Side-chain swaps in a minibinder against an actinomycete flavohemoprotein

The binder covered a largely helical surface of an actinomycete flavohemoprotein, where a hydrophobic pocket was bordered by polar and charged side chains. The starting design, a 72-residue minibinder, laid its first helix across the pocket and its second along one edge. All structures and binding outcomes here were computed, with no measured affinities behind them.

Target sequence: MDKKLLEDSLGIIDLPDDGLTVHFYDILFERYPQVKPMFTRDTRLQAAMLRTAVVSVVDHLDDEDWLTADLGALGRRHADLGVTEPMYAAVAECMIAAMAEIGGSRWTADMTAAWTEALTAVASLMLAGYPASEETSGAA

Starting binder sequence: QNFGLNSNNPEADLAFGYGFHDVLKFVFDKLAKKAKKTGDEELMEKLEEYEEFLEEMEEDLEKKKEEIEEAQ

Backbone model:
């Protein structure tokens, strides 16, 4: 993963007052309104928490023990809760859309590719903790 | 595929909410351990506020779960 490009792009789109993650939630609820009732509290505090989480993950990308330790176990918990692979894609879709909209003309295809790779890698590490699915018989 | 999350599948909607909450808690637990190790008291206080809010969100999700189970 290109940590430098992730950090630089984050610096462009990390708006004051948690603007990136406020916009993320706006997009999420526009595209997937059925999940909005699960987020009943003040979305500005939720945006602040998510922004802190995003910044923290980027800051620790070169600390693989910190970041990647236990992601499989987290994924197993998600599997038990019924979280499906398309849900990971939905979150990534909304986050990258928020970044691209905020970044405007300063947002590049390389930035989209870097964030797609990073979010896909995290999702893949979590999905690796999922139990073997019956889909293996239908891989052809 | 339940990607749509809306076709009489409130369990999928609930799973999304729980999963999102669980990721935040995972990150904050790890960040809190690091903040304690480095003595970053300001970050520790912010994370305590976030953890309290996450507990309230979990209570809300538990209420949604009960509502869904009673409707079925």
């Amino acid at each position: 993963m290109d940590k430098k490009l992730l950090e630089d792009s984050l610096g462009i789109i990390d708006l004051p007052d948690d603007g990136l993650t406020v916009h993320f939630y706006d997009i999420l609820f526009e595209r997937y309104p059925q999940v909005k009732p699960m987020f009943t509290r003040d979305t500005r505090l939720q945006a602040a928490m998510l922004r802190t989480a995003v910044v923290s993950v980027v800051d620790h990308l070169d600390d693989e023990d910190w970041l990647t330790a236990d992601l499989g176990a987290l994924g197993r918990r998600h599997a038990d809760l019924g979280v499906t692979e398309p849900m990971y894609a939905a979150v990534a879709e909304c986050m990258i859309a928020a970044m691209a909209e905020i970044g405007g003309s300063r947002w590049t295809a390389d930035m989209t590719a870097a964030w797609t790779e990073a979010l896909t890698a995290v999702a893949s590490l979590m999905l690796a903790g999922y139990p073997a699915s019956e889909e293996t018989s239908g891989a052809a | 595929q339940n990607f749509g999350l809306n076709s009489n599948n409130p369990e999928a909607d609930l799973a999304f909410g729980y999963g999102f909450h669980d990721v935040l808690k995972f990150v904050f637990d790890k960040l809190a351990k690091k903040a304690k190790k480095t003595g970053d008291e300001e970050l520790m206080e912010k994370l305590e506020e976030y953890e309290e809010f996450l507990e309230e969100m979990e209570e809300d999700l538990e209420k949604k779960k009960e509502e869904i189970e009673e409707a079925q």

Every swap was made in the binder, and each variant was compared with the parent, the best design up to that point.

The first variant was A15Q+D22S+F28L+L31F. Binder Ala15 had lain against target Gly82 and Val83, Asp22 had formed a salt bridge with target Arg77, Phe28 had touched target Met49 and Thr52, and Leu31 had met target Ser56. This variant was expected to be a much weaker binder. Phe31 added contact with Thr52, but Gln15 lost Val83, Ser22 lost the salt bridge, and Leu28 made no lasting contact. Any of these losses could have contributed.

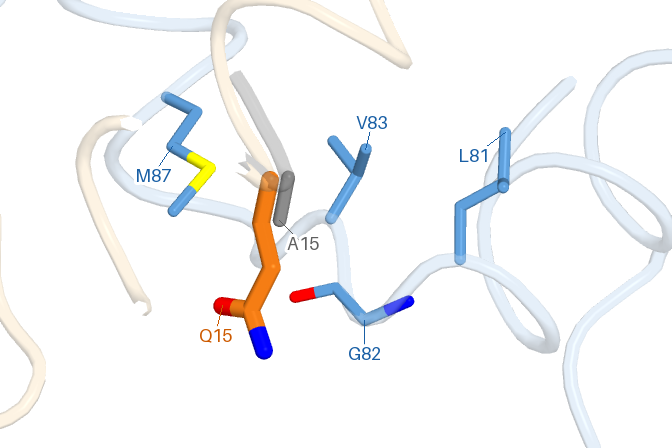
A15Q beside target Leu81, Gly82, Val83 and Met87, with the old side chain in gray, the new one in orange and target residues in blue. In every panel, a dashed line is a polar contact in that particular model; the text follows the consensus of the predictions, so the two can differ.

F16H replaced a binder phenylalanine seated among target Leu28, Val35, Phe39, Met87 and Val91. The swap was predicted to be very harmful, and the complex could not be modelled reliably. Histidine retains a ring, but burying its polar nitrogens among these hydrophobic residues was probably costly.

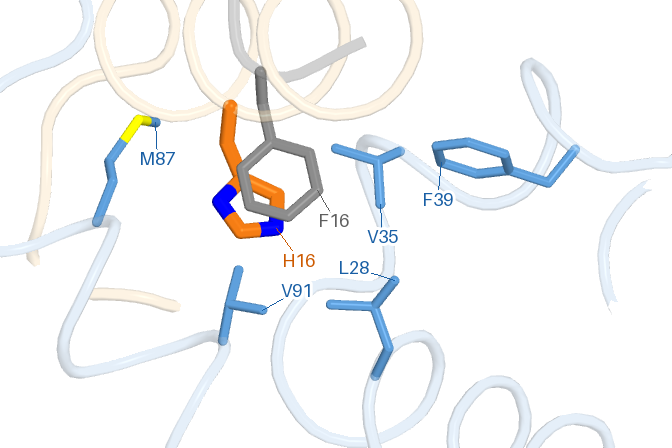
F16H among target Leu28, Val35, Phe39, Met87 and Val91.

L24D put a carboxylate in the first helix where binder Leu24 had touched target Met49 and Leu50. The variant was expected to be a stronger binder and became the parent. Asp24 stayed against Met49 and gained a hydrogen bond to target Gln46. A polar partner within reach likely repaid the loss of the leucine's hydrophobic contact.

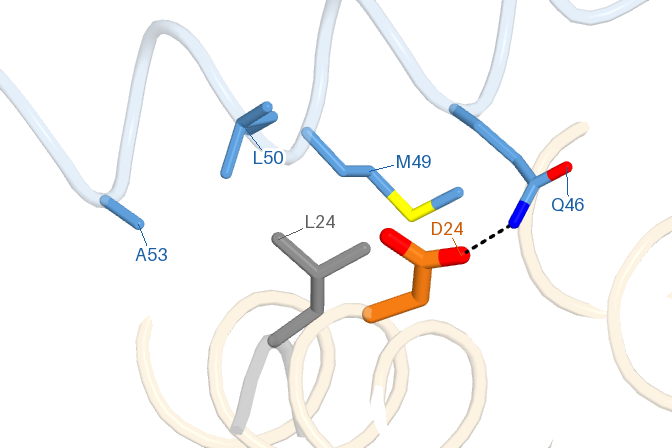
L24D near target Gln46, Met49, Leu50 and Ala53.

Next came D13N+F16L+V23T+F26W. Binder Asp13 had touched target Gln34 and Met38, Phe16 had occupied the hydrophobic pocket, Val23 had grazed target Leu50, Ala53 and His78, and Phe26 had rested on target Trp66, Asp70 and Leu74. The combination was predicted to be helpful, and all four swaps were carried forward with L24D as the new parent. Asn13 added target Val35, while Leu16 retained only Val35 and Met87. Thr23 hydrogen-bonded to His78, and Trp26 spanned Ala53, Trp66, Leu71 and Leu74. The new hydroxyl and broader ring were plausible sources of the gain, although no swap was isolated.

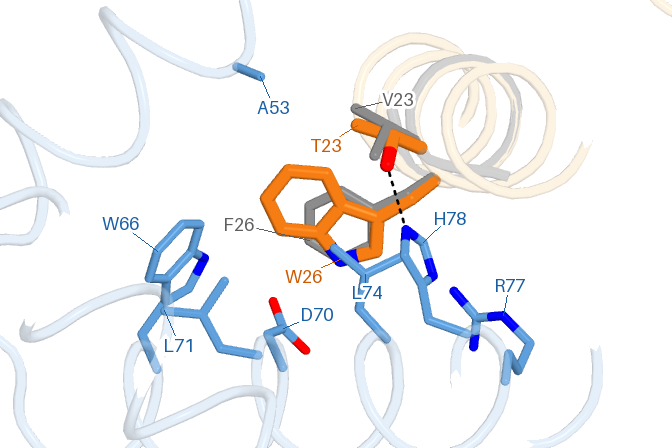
F26W and V23T with target Ala53, Trp66, Asp70, Leu71, Leu74, Arg77 and His78.

G17A added a methyl group to binder Gly17, which had only brushed target Met38 and Phe39. It was predicted to be harmless, without a clear gain, so the parent was kept. Ala17 touched Phe39, while binder Leu61 lost Met38. There appeared to be room for a small side chain, but little reward.

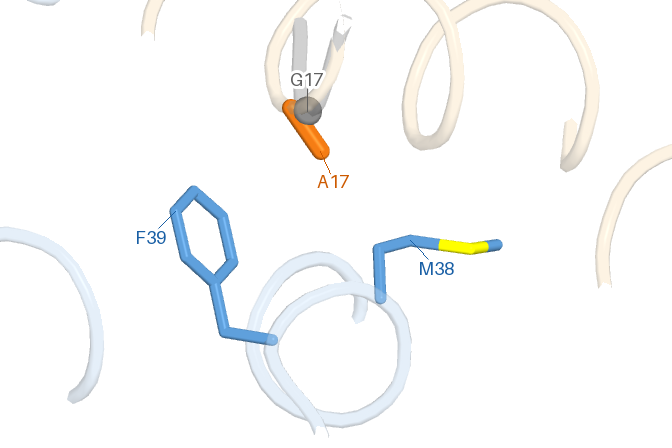
G17A next to target Met38 and Phe39.

In L16K+Y18W+D24F+M57N, the binder residues replaced were Leu16 (against target Val35 and Met87), Tyr18 (against target Leu81), Asp24 (bonded to target Gln46) and Met57 (against target Phe39 and Gln46). A much weaker binder was expected, and no dependable placement emerged. Lysine in the hydrophobic pocket was a likely cause, consistent with the histidine result, but the other swaps may have shared the blame.

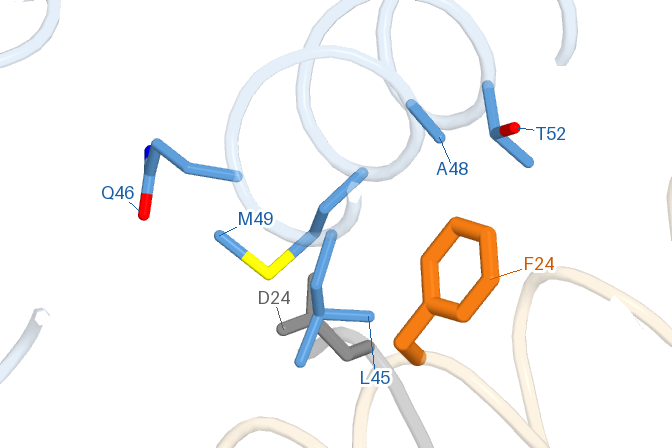
D24F near target Leu45, Gln46, Ala48, Met49 and Thr52.

S7P altered the binder's N-terminal loop, where Ser7 had made marginal contact with target Gln34. Predicted binding was essentially unchanged, and the swap was not retained. Pro7 settled against Gln34, suggesting that the loop could accept a rigid residue but gained little from this peripheral contact.

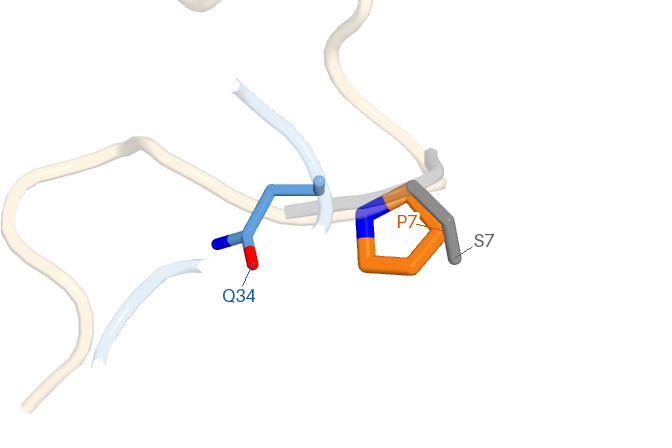
S7P beside target Gln34.

N6S+T23I+D24Y+E45K changed binder Asn6, which had skimmed target Gln34, and Glu45, which had no persistent contact, along with Thr23 and Asp24, the hydrogen-bond partners of target His78 and Gln46. The set was predicted to be harmless but no improvement, and the parent stood. Ile23 traded its bond for contact with target Leu74. Tyr24 still touched Gln46 and Met49 but bonded to target Tyr25, while Ser6 and Lys45 stayed peripheral. Neither original bond was therefore indispensable, perhaps because the new contacts compensated.

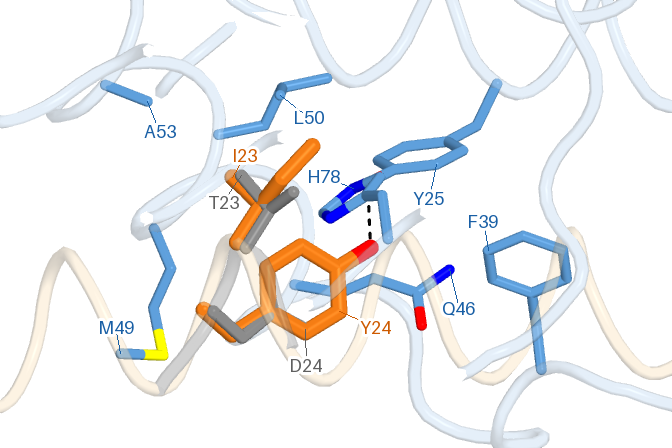
D24Y and T23I with target Tyr25, Phe39, Gln46, Met49, Leu50, Ala53 and His78.

E11P replaced binder Glu11, which lay at the start of the first helix without a regular target partner. The variant was expected to bind about as well as the parent and was set aside. Pro11 also stayed clear of the target. Proline is often tolerated in a helix's first turn, where its missing amide hydrogen matters little.

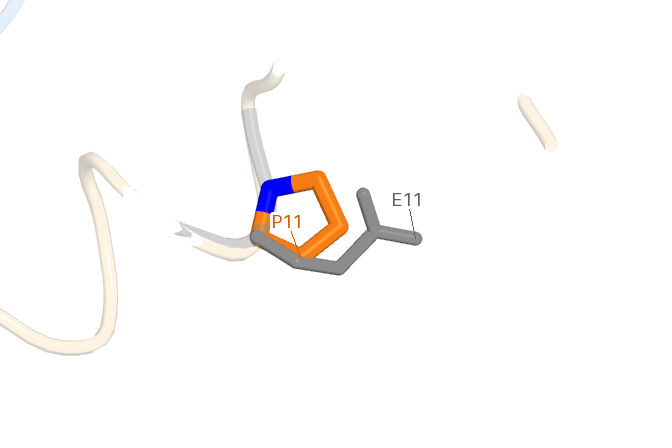
E11P, with no target residue close enough to be drawn.

Y18R exchanged the binder tyrosine lying on target Leu81 for arginine. The prediction was neutral, leaving the parent in place. Arg18 kept the Leu81 contact, probably through its aliphatic stem, so an aromatic ring seemed unnecessary there.

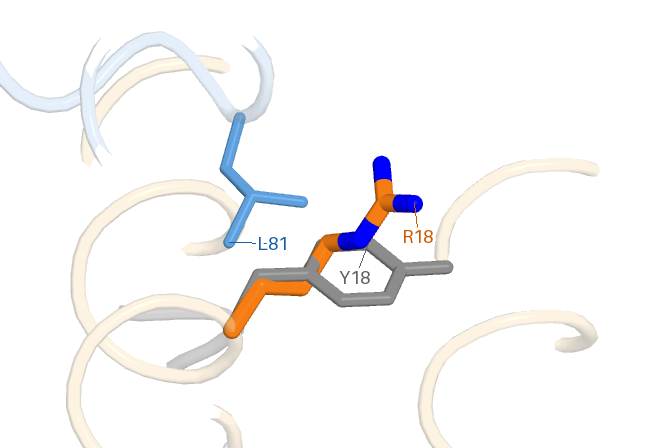
Y18R against target Leu81.

Another variant was N13S+M57K+D60N+I68K. Binder Asn13 had touched target Gln34, Val35 and Met38, Met57 had met target Phe39 and Gln46, and Ile68 had grazed Met38. Binder Asp60 had hydrogen-bonded to target Thr40 and formed a salt bridge with target Arg41. Together the swaps were predicted to be severely harmful, and the binder's position became uncertain. Removing an acid and adding lysines near Arg41 may have been unfavorable, though the individual effects could not be separated.

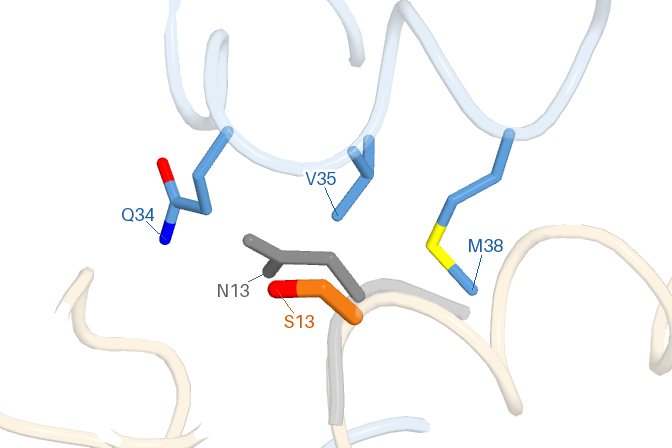
N13S near target Gln34, Val35 and Met38.

D22E lengthened binder Asp22, which had formed a salt bridge with target Arg77, hydrogen-bonded to target His78 and touched target Leu81. This swap was predicted to be harmless, with no advantage to carry forward. Glu22 lost the hydrogen bond but kept the salt bridge, suggesting that charge mattered more than length.

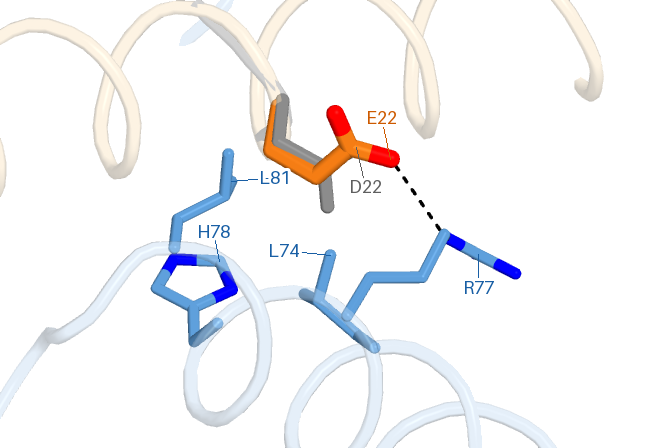
D22E with target Leu74, Arg77, His78 and Leu81.

K30R replaced binder Lys30, which had rested on target Trp66 and paired with target Asp70. No appreciable change in binding was expected, and lysine was retained. Arg30 reproduced both interactions, as might be anticipated for another long, positive side chain.

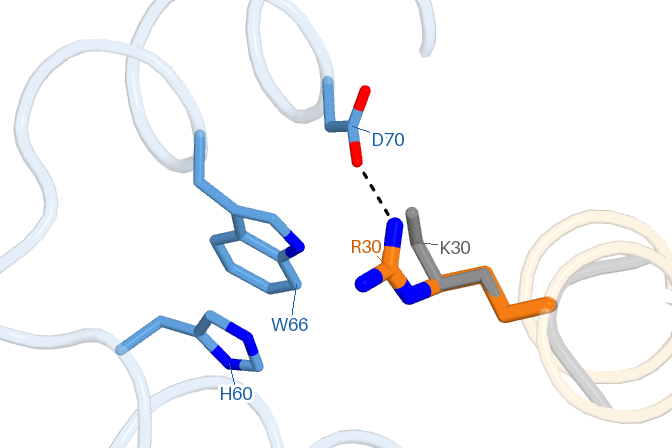
K30R near target His60, Trp66 and Asp70.

N6V+L14R+F20Y+L54K involved binder Phe20, which had sat among target Phe24, Tyr25, Leu28, Phe39 and Val91, and Leu14, which had covered target Met38. Binder Asn6 and Leu54 had only skimmed target Gln34 and Met49, respectively. The result was expected to be a far weaker binder, with no trustworthy model of the complex. A hydroxyl forced into the hydrophobic pocket was one plausible cause, and the exchange of leucines for charged residues was another.

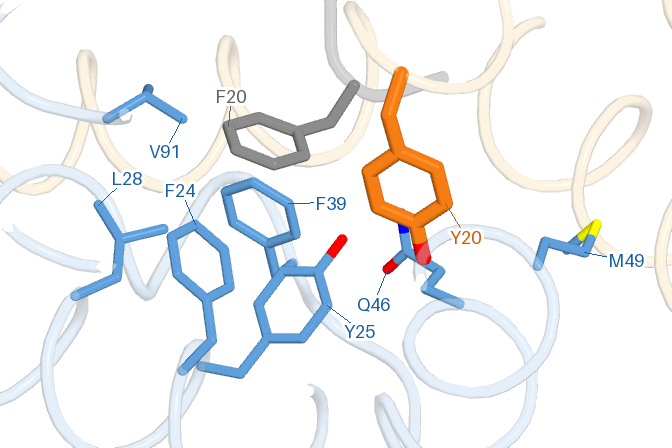
F20Y, with the variant laid onto the parent's pose, among target Phe24, Tyr25, Leu28, Phe39, Gln46, Met49 and Val91.

M57P placed proline within the binder's second helix, where Met57 had reached target Phe39 and Gln46. The swap was predicted to be very harmful. Pro57 touched only target Thr40, binder Phe53 lost target Met49, and binder Asp60 lost its bonds to Thr40 and Arg41. Losing the long side chain probably hurt, and a mid-helix proline may also have distorted the backbone supporting these neighbors.

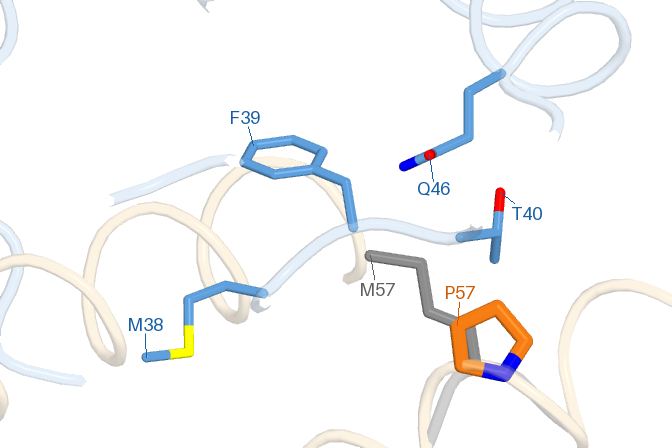
M57P near target Met38, Phe39, Thr40 and Gln46.

S7D+A12Q+D22Y+D60E changed binder Ser7 and Ala12, in faint contact with target Gln34 and Met87, and Asp22 and Asp60, the salt-bridge partners of target Arg77 and Arg41. This variant was expected to be a weaker binder. Asp7 remained marginal and Gln12 gained contact with Met87. Tyr22 lay against Arg77 and Leu81 without pairing charges, and Glu60 made no sustained contact. The lost salt bridges were the likeliest explanation, and keeping the charge at position 60 had not preserved its interactions.

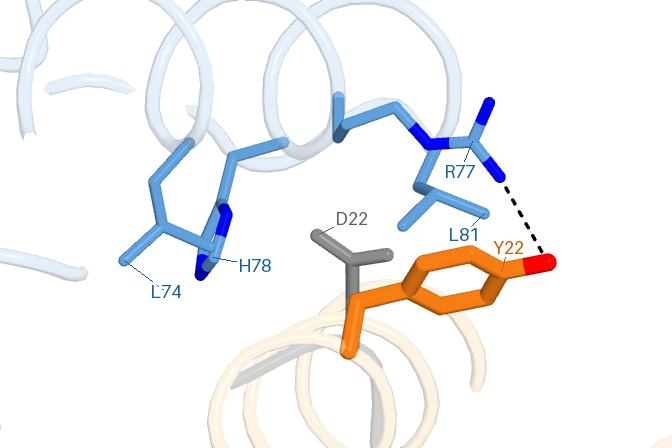
D22Y with target Leu74, Arg77, His78 and Leu81.

L16M introduced methionine where binder Leu16 had touched target Val35 and Met87. It was predicted to be harmless, but did not displace the parent. Met16 also reached target Val91, while binder Leu5 and Asn13 lost Val35. The pocket appeared to accept hydrophobic side chains of several shapes at this position.

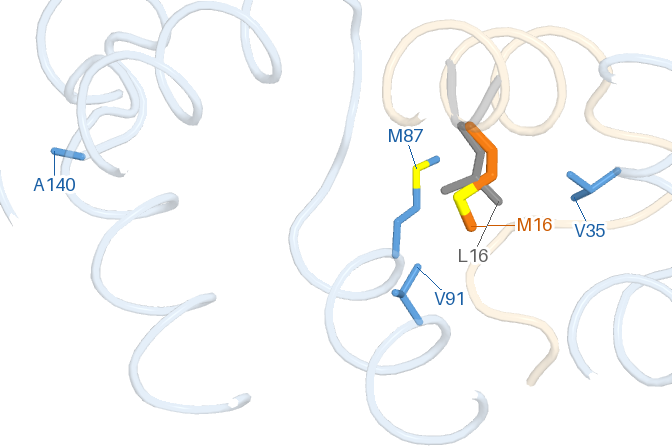
L16M with target Val35, Met87, Val91 and Ala140.

In D22Q+T23F+M57S+K64W, binder Asp22 had paired with target Arg77, Thr23 had bonded to target His78, Met57 had touched target Phe39 and Gln46, and Lys64 had lain on target Pro37 and Met38. The combination was predicted to be strongly harmful. Phe23 reached target Leu50, Ala53 and Leu74, and Trp64 added a hydrogen bond to the Pro37 backbone. However, Gln22 offered Arg77 a hydrogen bond in place of the salt bridge, Phe23 lost the His78 bond, and Ser57 touched only target Thr40. The losses at positions 22 and 57 echoed earlier variants and may have outweighed the additions.

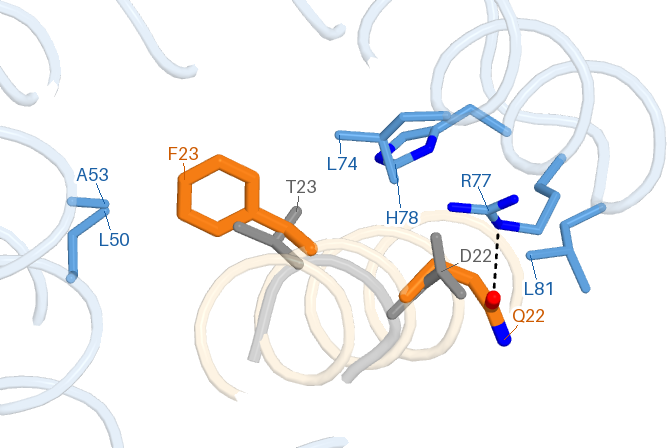
D22Q and T23F with target Leu50, Ala53, Leu74, Arg77, His78 and Leu81.

L54F enlarged binder Leu54, a second-helix residue in slight contact with target Met49. A weaker binder was expected. Phe54 found no stable target contact, binder Phe53 lost Met49, and binder Met57 lost target Gln46. The ring may have disturbed how the binder's helices fitted together, although the contacts did not establish this.

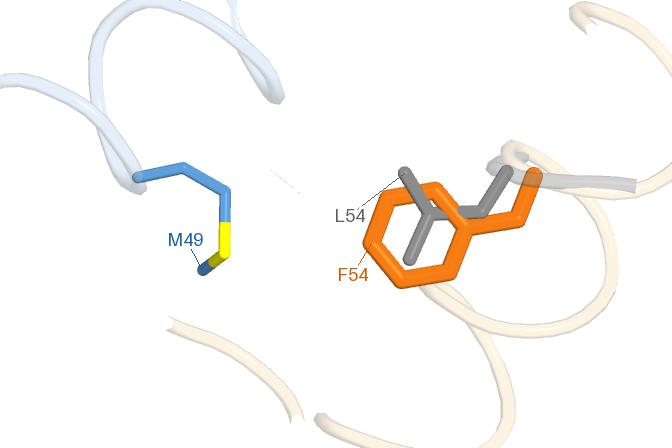
L54F near target Met49.

The best design overall was D13N+F16L+V23T+L24D+F26W. It was expected to be a stronger binder than the starting design, and its interface was modelled with confidence.

Final binder sequence: QNFGLNSNNPEANLALGYGFHDTDKWVFDKLAKKAKKTGDEELMEKLEEYEEFLEEMEEDLEKKKEEIEEAQ

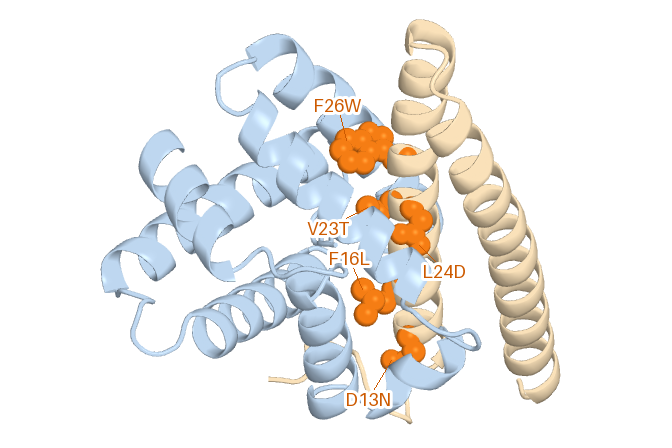
The final complex, with the target in pale blue, the binder in pale orange and side chains that differ from the start as orange spheres.

Overall, the predictions favored a hydrophobic center, with leucine or methionine at binder position 16 against target Val35 and Met87, and phenylalanine at 20 among target Phe24, Tyr25, Leu28, Phe39 and Val91. Around it, the best design placed Thr23 at target His78, Asp24 at target Gln46, and Trp26 against target Trp66, Leu71 and Leu74, although isoleucine at 23 and tyrosine at 24 were tolerated together. The rim favored complementary charges: an acid at binder position 22 for target Arg77, lysine or arginine at 30 for target Asp70, and aspartate at 60 for target Thr40 and Arg41. The case for these acids rested largely on combined swaps. Binder positions 7, 11, 17 and 18 accepted substitutions without predicted benefit.

On the second helix, the predictions favored keeping binder Leu54 and Met57, and every variant lacking either was expected to bind more weakly. They argued against polar or charged groups at position 16, loss of the acid at 22, a bulky ring at 54 and proline at 57.